# Reading a minibinder's interface with a streptococcal IPExxxVDY protein

A phenylalanine on one of the target's strands stood out at this site, with aromatic side chains from the starting binder gathered around it. The target was an IPExxxVDY family protein from Streptococcus, or possibly one domain of it, and the binder was a 63-residue, two-helix miniprotein. All structures and binding effects here were predicted by computer, not measured in a lab.

Target sequence: MLGIELRIAINELVVIDRLLKLLDTSHQIDHSHFFYRNVDMDYSETINWKEYFSTPATGYLHLKRIFLGEYIEDAIIIISGNEDKVDFIIEFQAESLTNKEIKNIKNFILESDMSISDKDIEVFYEEY

Starting binder: MDLRERREAIRLFSQNTLDLLDRMGDYYRREGGRIDSAEFQELYHDVVQAYLETMRALRAALR

Predicted starting complex, target first:
Amino acid sequence: MLGIELRIAINELVVIDRLLKLLDTSHQIDHSHFFYRNVDMDYSETINWKEYFSTPATGYLHLKRIFLGEYIEDAIIIISGNEDKVDFIIEFQAESLTNKEIKNIKNFILESDMSISDKDIEVFYEEY
Amino acid sequence: MDLRERREAIRLFSQNTLDLLDRMGDYYRREGGRIDSAEFQELYHDVVQAYLETMRALRAALR
């Protein structure tokens, strides 16, 4: 199994909720942690991302599955940043990762029409 | 330690660290009235940022 991290640079904060919808997370959240307005709460569409990232902040989601062109089980999403920069990070595992599979994953996100470009997506994994 | 063993160690470190971050959140949720919310948010963010930087460095070192 390879540990895979997709790191997506967020240029517009509205894209955060759109990405979560694209990945089909709605009924797949096992649990989550968002420290918002002095409480730890589960993810909610009512979170004001501008307020949330007005100071350095991180949100965490553990998902039973996500959709990245195909379903991937047991994924973690980390949304972390500050007023200047926010990253949307997807952590998951796969048995292999070819250049074609990397391209397919990137294209799935790029075809979403969310103002995300190829340069905004970085892929990291344990190569051998 | 060969490359395959080093890769597996890094993957296990990642899995364990992400599990620990989840358990830190669970702990805070149970004990939140006893821990300053802003202080915990900052700590959680710093730990996550350190994790991400460490993983980037560890993966780069495999090559």
């Amino acid at each position: 199994m390879l540990g895979i991290e997709l790191r997506i640079a967020i240029n517009e904060l509205v894209v955060i909720d759109r990405l979560l919808k694209l990945l089909d997370t709605s009924h797949q959240i096992d649990h989550s942690h968002f420290f918002y307005r002095n409480v730890d709460m589960d993810y909610s569409e009512t979170i004001n991302w501008k307020e949330y990232f007005s100071t350095p902040a991180t949100g965490y989601l553990h998902l039973k599955r996500i959709f990245l062109g195909e379903y991937i089980e047991d994924a973690i999403i980390i949304i972390s940043g500050n007023e200047d920069k926010v990253d949307f990070i997807i952590e998951f595992q796969a048995e292999s990762l070819t250049n074609k599979e990397i391209k397919n994953i990137k294209n799935f996100i790029l075809e979403s029409d969310m103002s995300i470009s190829d340069k905004d997506i970085e892929v990291f994994y344990e190569e051998y | 330690m060969d490359l395959r063993e080093r890769r597996e160690a890094i993957r296990l470190f990642s899995q364990n660290t992400l599990d620990l971050l989840d358990r830190m959140g669970d702990y805070y949720r149970r004990e939140g009235g006893r821990i300053d919310s802003a202080e915990f948010q900052e700590l959680y963010h710093d730990v996550v940022q350190a994790y991400l930087e460490t993983m980037r460095a560890l993966r780069a070192a495999l090559r």

Each mutant was built on, and compared with, the best design so far, which I call the reference.

## 1. Leu18→Ala

Note on Leu18→Ala: predicted binding went down. Leu18, on the binder's first helix, had rested against the target's Ile76, whereas alanine only grazed Ile76 and Tyr60. Binder Asp22 also lost its hydrogen bond to target His31. Some packing appeared elsewhere, but a methyl group was probably too small for this hydrophobic spot.

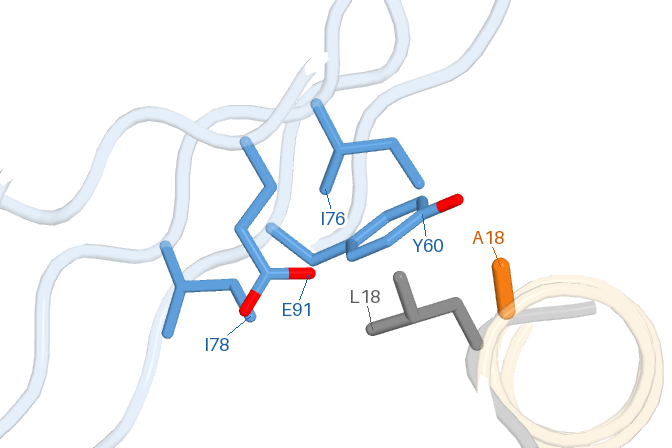
Leu18→Ala near target Tyr60, Ile76, Ile78 and Glu91, with the old side chain gray, the new one orange and target residues blue. Here and below, any dashes link polar atoms that lie close in one sampled model; some don't hold up in repeat predictions, and the text doesn't count them.

## 2. Arg59→Asp and Arg63→Gln

The effect of Arg59→Asp with Arg63→Gln on predicted binding was a large reduction, and no reliable pose emerged. Arg59, late in the binder's second helix, had formed salt bridges with target Glu5 and Glu126 and lain against Phe124. An aspartate among those acids would plausibly be repelled. The binder's terminal Arg63 had no steady contact, though its replacement could not be cleared of blame.

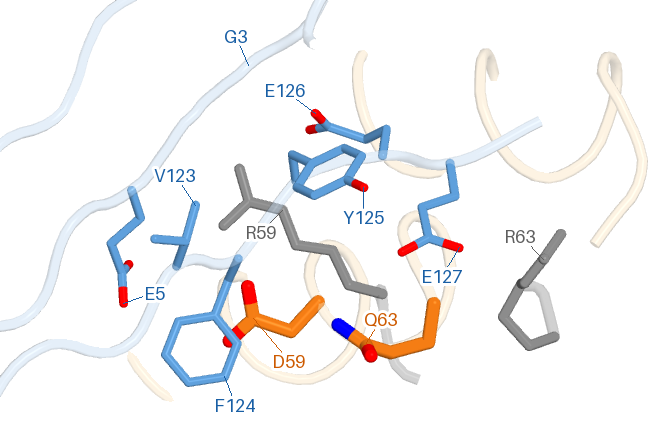
Arg59→Asp and Arg63→Gln, overlaid on the earlier pose, near target Glu5, Phe124 and Glu126.

## 3. Gln49→Asn and Arg63→Ile

Bottom line on Gln49→Asn with Arg63→Ile: much poorer predicted binding. Asparagine preserved the hydrogen bond from the binder's second helix to target Ser80, and position 63 still had no lasting contact. Binder His45 slipped off target Gly81 while binder Tyr51 picked up Glu91, but these small shifts did not explain so large a drop.

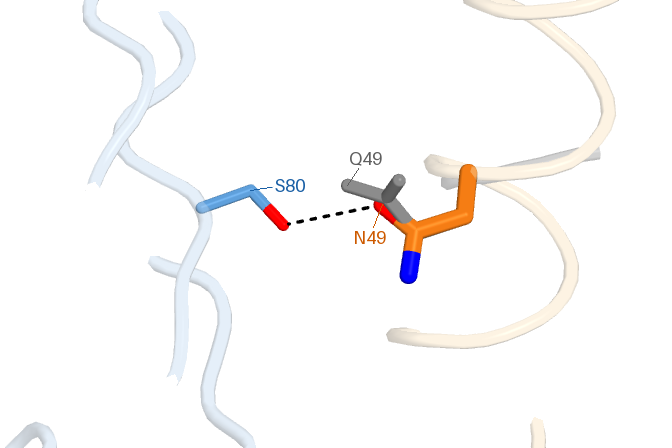
Gln49→Asn beside target Ser80.

## 4. Ser14→Arg and Asp22→Glu

The mutant with Ser14→Arg and Asp22→Glu was predicted to engage the target more strongly than the reference did. On the first helix, Ser14 had made no steady contact, but arginine reached target Glu91 and formed a salt bridge. The longer Glu22 traded aspartate's hydrogen bonds to target His31 and His33 for bonds to Tyr60 and His62. Extra reach may have helped at either position, and both replacements entered the new reference.

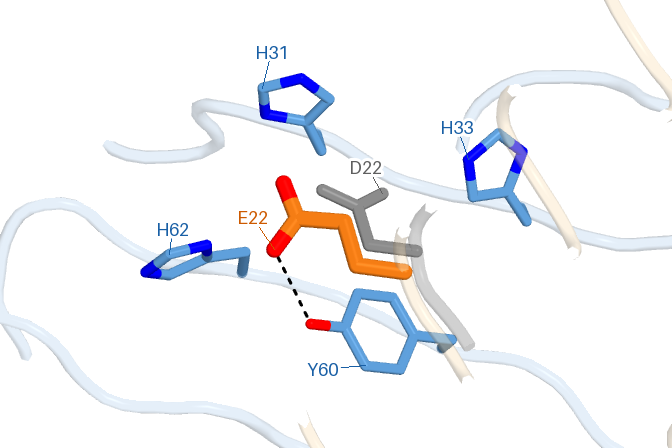
Asp22→Glu among target His31, His33, Tyr60 and His62.

## 5. Gln41→Arg

Note on Gln41→Arg: predicted binding went up. Gln41, on the second helix, had lain against target Phe35 and hydrogen-bonded to its backbone. Arginine kept the packing and reached the target's Thr55 and the backbone of its Tyr52. A long side chain tipped with hydrogen-bond donors apparently suited this gap, and Arg41 was carried forward.

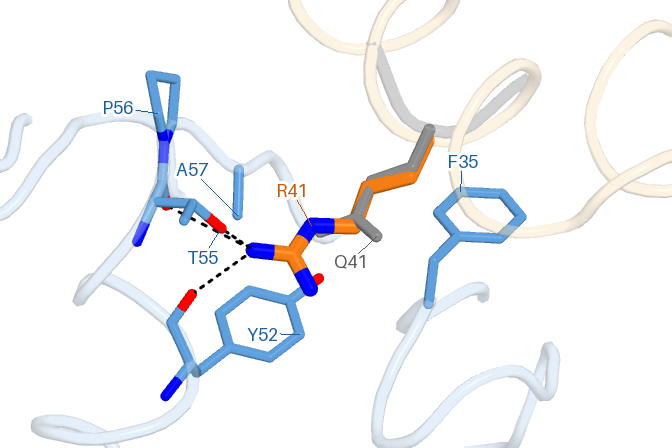
Gln41→Arg with target Phe35, Tyr52, Thr55, Pro56 and Ala57.

## 6. Gly32→Pro

The effect of Gly32→Pro on predicted binding was about neutral. Neither residue made steady contact with the target from the end of the first helix, where proline's rigid backbone seemed to be tolerated. Binder Tyr51 settled against target Glu91 without evident benefit, and the reference kept its glycine.

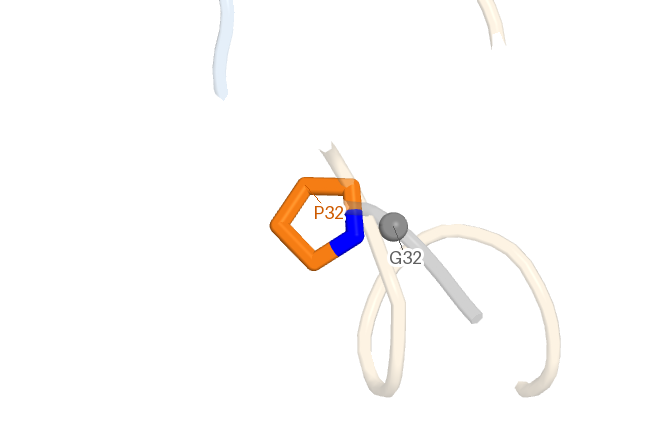
Gly32→Pro, with no target residue close enough to draw.

## 7. Leu21→Met and Gly25→Asp

Bottom line on Leu21→Met with Gly25→Asp: poorer predicted binding. Met21 retained leucine's contact with target Tyr60 and added Ile78, while Asp25 pressed on His33, which glycine had only brushed. Along the same helix, however, binder Leu18 left target Ile76, and binder Glu22 lost its contact with His31 and its hydrogen bond to His62. One or both replacements may have nudged the helix out of place.

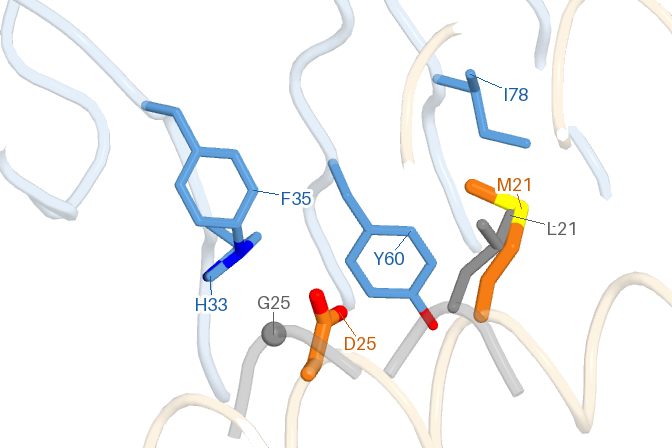
Leu21→Met and Gly25→Asp facing target His33, Phe35, Tyr60 and Ile78.

## 8. Tyr44→Met

The Tyr44→Met mutant was predicted to hold the target less strongly than the reference did. From the second helix, the tyrosine had spanned target Phe35, Thr58 and Tyr60, of which methionine kept only Phe35. The backbone hydrogen bond between binder Asp26 and target His33 also disappeared. A flexible chain was probably a poor substitute for a broad, rigid ring.

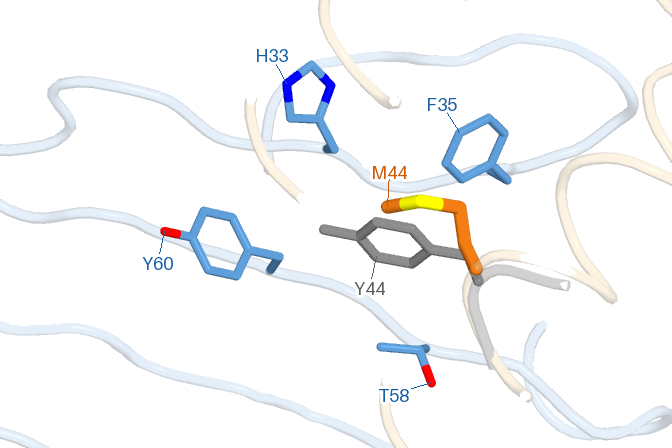
Tyr44→Met beside target His33, Phe35, Thr58 and Tyr60.

## 9. Leu21→His and Gln49→Met

Note on Leu21→His with Gln49→Met: predicted binding fell sharply, leaving no trustworthy pose. Histidine put a polar ring where leucine had met target Tyr60, and methionine lacked the amide that had bonded to target Ser80. Either could have hurt, although the Asn49 mutant had fared badly even with that bond intact.

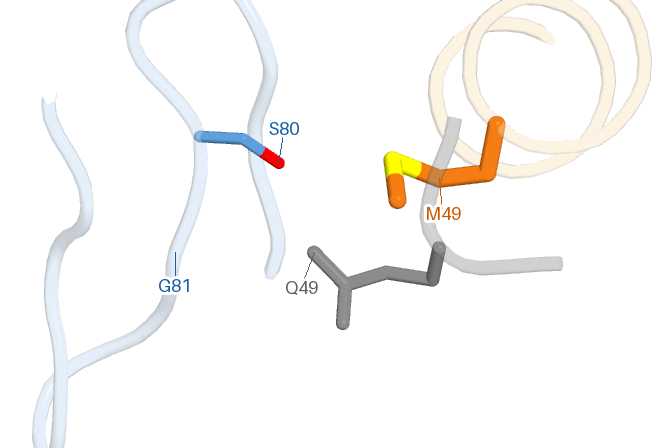
Gln49→Met near target Ser80 and Gly81.

## 10. Arg14→Glu and Leu52→Asp

The effect of Arg14→Glu with Leu52→Asp on predicted binding was a steep reduction, with no dependable complex to inspect. Binder Arg14 had paired with target Glu91 and bonded to the backbone of Ile4 and Phe92, so glutamate likely turned attraction into repulsion. Leu52, on the second helix, had nestled against the target's Arg7 and Ile89, and aspartate removed that hydrophobic surface. The two effects could not be separated.

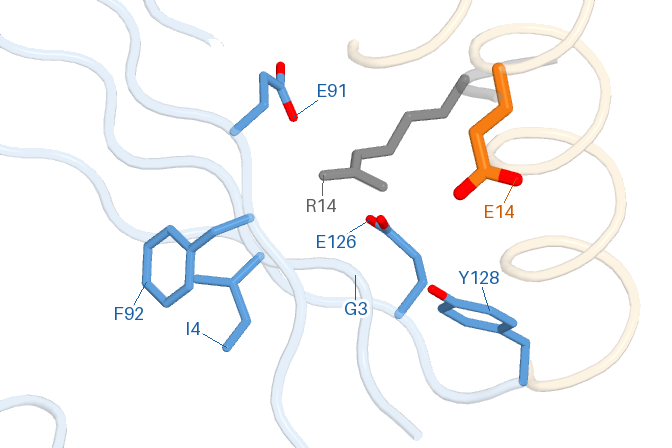
Arg14→Glu, overlaid on the earlier pose, near target Ile4, Glu91 and Phe92.

## 11. Leu52→His and Arg56→Trp

Bottom line on Leu52→His with Arg56→Trp: far poorer predicted binding and no convincing pose. Histidine was a more polar partner than leucine for target Ile89. One helical turn along, binder Arg56 had formed a salt bridge with target Glu122 while sitting near the target's like-charged Arg7. Tryptophan removed both interactions and may also have crowded the site.

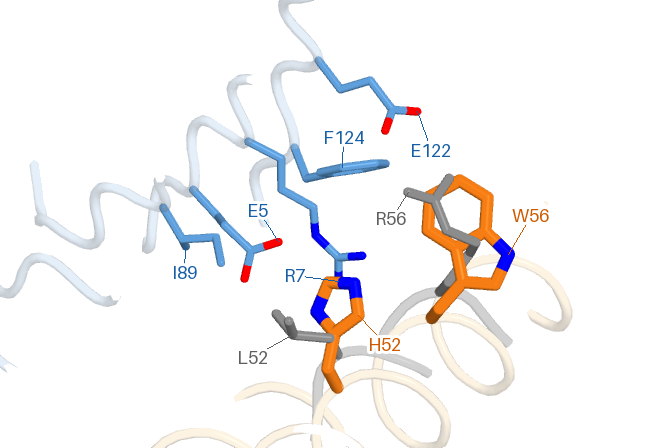
Leu52→His and Arg56→Trp, overlaid on the earlier pose, near target Arg7, Ile89, Glu122 and Phe124.

## 12. Arg56→Leu

The Arg56→Leu mutant was predicted to bind about as strongly as the reference did. Leucine made no steady contact, giving up the salt bridge to target Glu122 but also escaping the positive charge of target Arg7. Those changes may have roughly cancelled. The reference retained Arg56 for the next mutant.

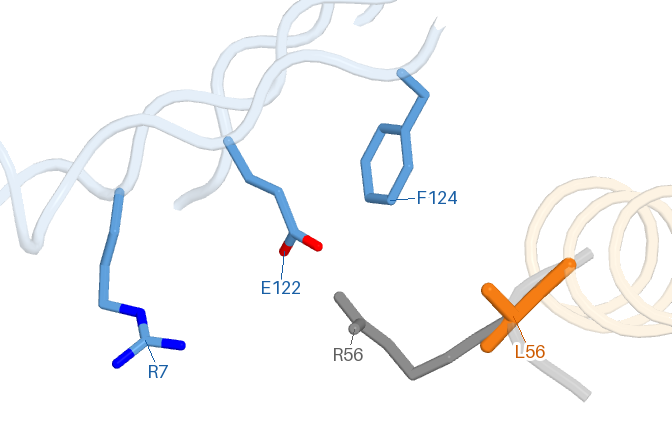
Arg56→Leu near target Arg7, Glu122 and Phe124.

## 13. Leu52→Tyr and Arg59→Trp

Note on Leu52→Tyr with Arg59→Trp: predicted binding dropped. The binder's new Tyr52 lost leucine's contacts with target Arg7 but stayed on Ile89, reached Ile78 and hydrogen-bonded to Glu91. Trp59 still lay against target Glu126, without arginine's salt bridges or its contact with Phe124. Losing the charge pairing was a plausible cause, though the tyrosine may have contributed.

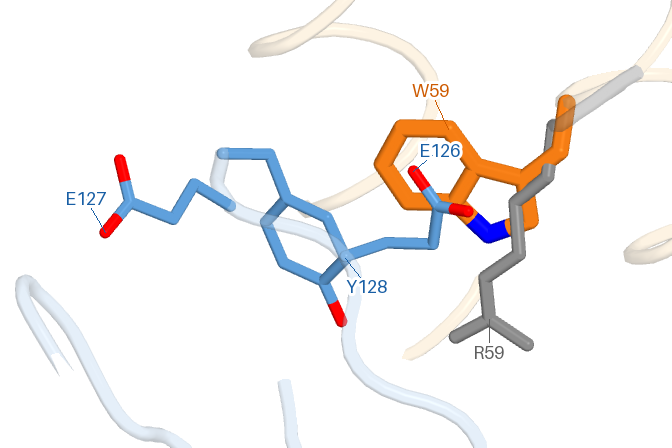
Arg59→Trp near target Glu126, Glu127 and Tyr128, with the old binder overlaid on the new pose.

## 14. Tyr44→Leu

The effect of Tyr44→Leu on predicted binding was a reduction, even though leucine touched target Phe35, Thr58 and Tyr60 just as tyrosine had. The first helix's contacts shifted: binder Glu22 let go of Tyr60 and bonded to His31, and binder Asp26 lost its backbone hydrogen bond to His33, as it had with Met44. I infer that the tyrosine also helped seat the neighboring helix.

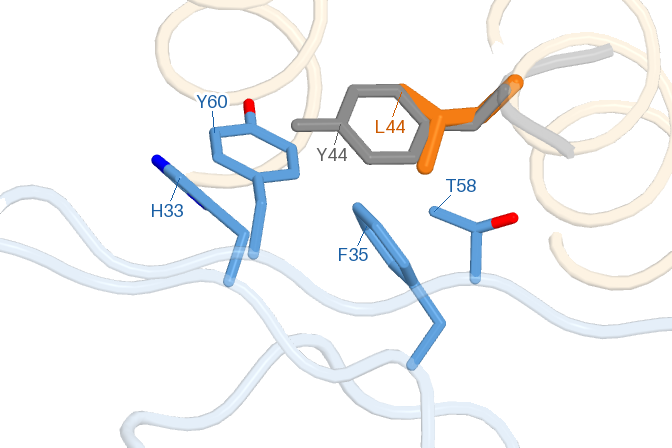
Tyr44→Leu beside target His33, Phe35, Thr58 and Tyr60.

## 15. Asp26→Leu and Leu52→Ala

Bottom line on Asp26→Leu with Leu52→Ala: much weaker predicted binding, with no credible pose. Leucine could not reproduce the side-chain hydrogen bond from binder Asp26 to target His33. Alanine, on the other helix, offered little to fill the space by target Arg7 and Ile89. Weakening both helices' contacts at once may have been too much.

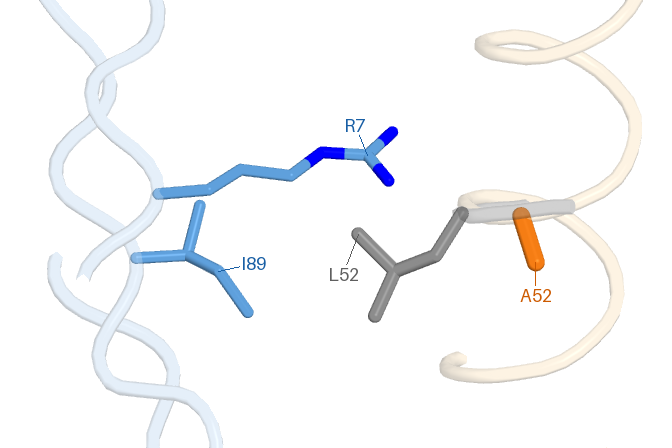
Leu52→Ala, overlaid on the earlier pose, beside target Arg7 and Ile89.

## 16. Arg59→Thr and Arg63→Leu

The mutant with Arg59→Thr and Arg63→Leu was predicted to engage the target far less strongly than the reference did, and its placement was uncertain. Threonine had neither the length nor the charge to bridge target Glu5 and Glu126. Still, every mutant that replaced binder Arg63 had fallen heavily, so that residue may have mattered in a way the contacts did not reveal.

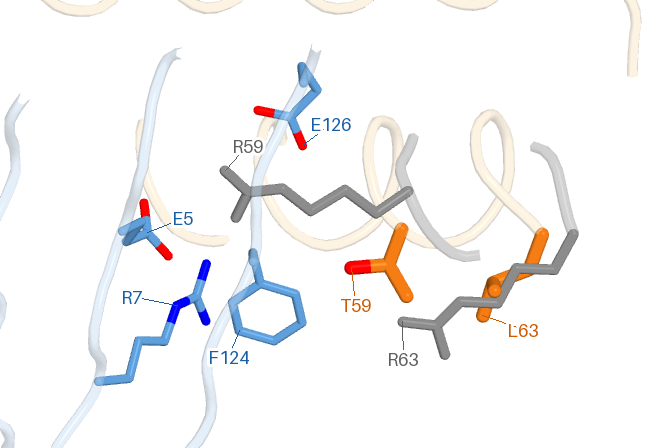
Arg59→Thr and Arg63→Leu, overlaid on the earlier pose, near target Glu5, Arg7, Phe124 and Glu126.

## 17. Val48→Ala and Arg56→Leu

Note on Val48→Ala with Arg56→Leu: predicted binding rose. Val48, midway along the second helix, had touched target Thr58 and Ile78, and alanine kept only Thr58. Leu56 now packed against target Arg7 and Phe124, and binder Tyr51 against Glu91.

Since Arg56→Leu alone had been neutral on the same reference, the gain pointed to Ala48, by itself or in cooperation with Leu56. Perhaps the smaller residue let the helix settle closer and brought the leucine into contact. Both replacements were carried forward.

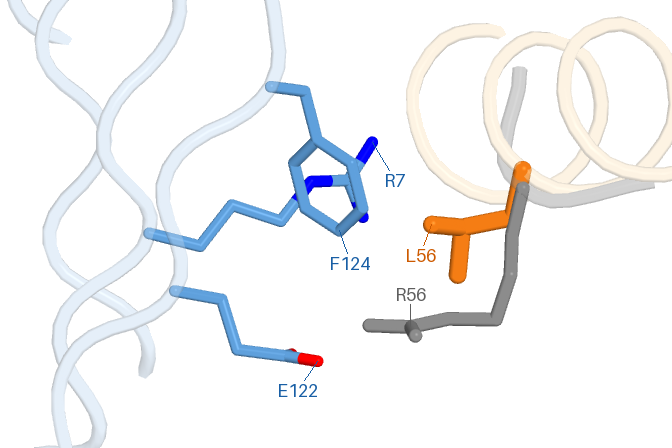
Arg56→Leu with target Arg7, Glu122 and Phe124.

## 18. Arg29→Thr and Arg59→Asn

The effect of Arg29→Thr with Arg59→Asn on predicted binding was a reduction. Arg29, on the first helix, had formed salt bridges with target Asp40 and Asp42 and bonded to the backbone of Ser32 and Met41. Threonine managed only a hydrogen bond to Asp40. Asn59 stayed on target Phe124 and bonded to Glu122 and Tyr128, but lost the salt bridges to Glu5 and Glu126. Neutral hydrogen bonds apparently did not make up for the missing charges, and neither replacement was kept.

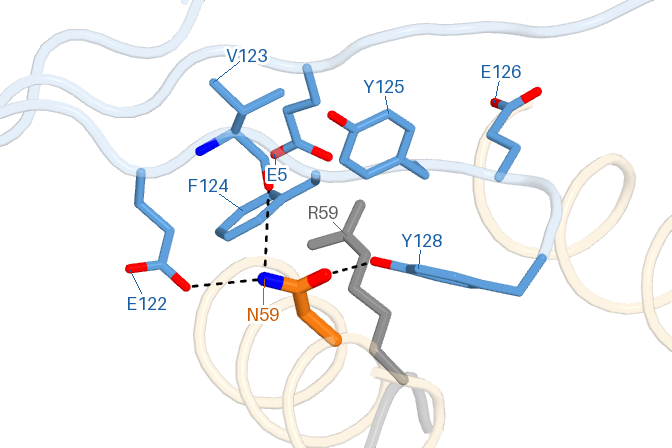
Arg59→Asn near target Glu5, Glu122, Phe124, Glu126 and Tyr128.

## The resulting design

The best design was mutant 17, which carried Ser14→Arg, Asp22→Glu, Gln41→Arg, Val48→Ala and Arg56→Leu. Its interface was modelled with confidence, and its predicted binding was far better than the starting binder's.

Final binder: MDLRERREAIRLFRQNTLDLLERMGDYYRREGGRIDSAEFRELYHDVAQAYLETMLALRAALR

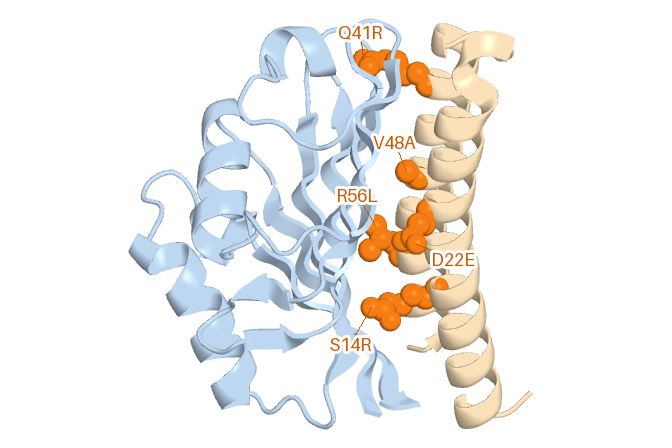
The whole final complex, with the target pale blue, the binder pale orange and the side chains that differ from the start as orange spheres.

## What this target wants from a binder

The predictions favored a hydrophobic center across the target's strands. The clearest cases were binder Tyr44 over target Phe35, Thr58 and Tyr60, where neither aliphatic substitute sufficed, and binder Leu18 on target Ile76, where alanine fell short. Paired replacements suggested keeping leucine at binder positions 21 and 52 too. Bigger was not always better: a small Ala48 was favored alongside Leu56.

Around that center, the predictions favored long polar side chains. Binder Arg41 reached the target's Thr55 and nearby backbone. With less certainty, because they were never changed alone, binder Arg14 suited target Glu91, Arg29 suited Asp40 and Asp42, Arg59 suited Glu5 and Glu126, and Glu22 suited Tyr60 and His62. Binder Asp26, His45 and Gln49 supplied further hydrogen bonds, though His45 was never varied.

The changes to avoid, on these predictions, were acids facing the target's acidic patches, neutral substitutes for the arginines serving those patches, and small or polar residues in place of the leucines at 18, 21 and 52. Binder Arg63 also looked safest left alone, despite having no steady contact with the target.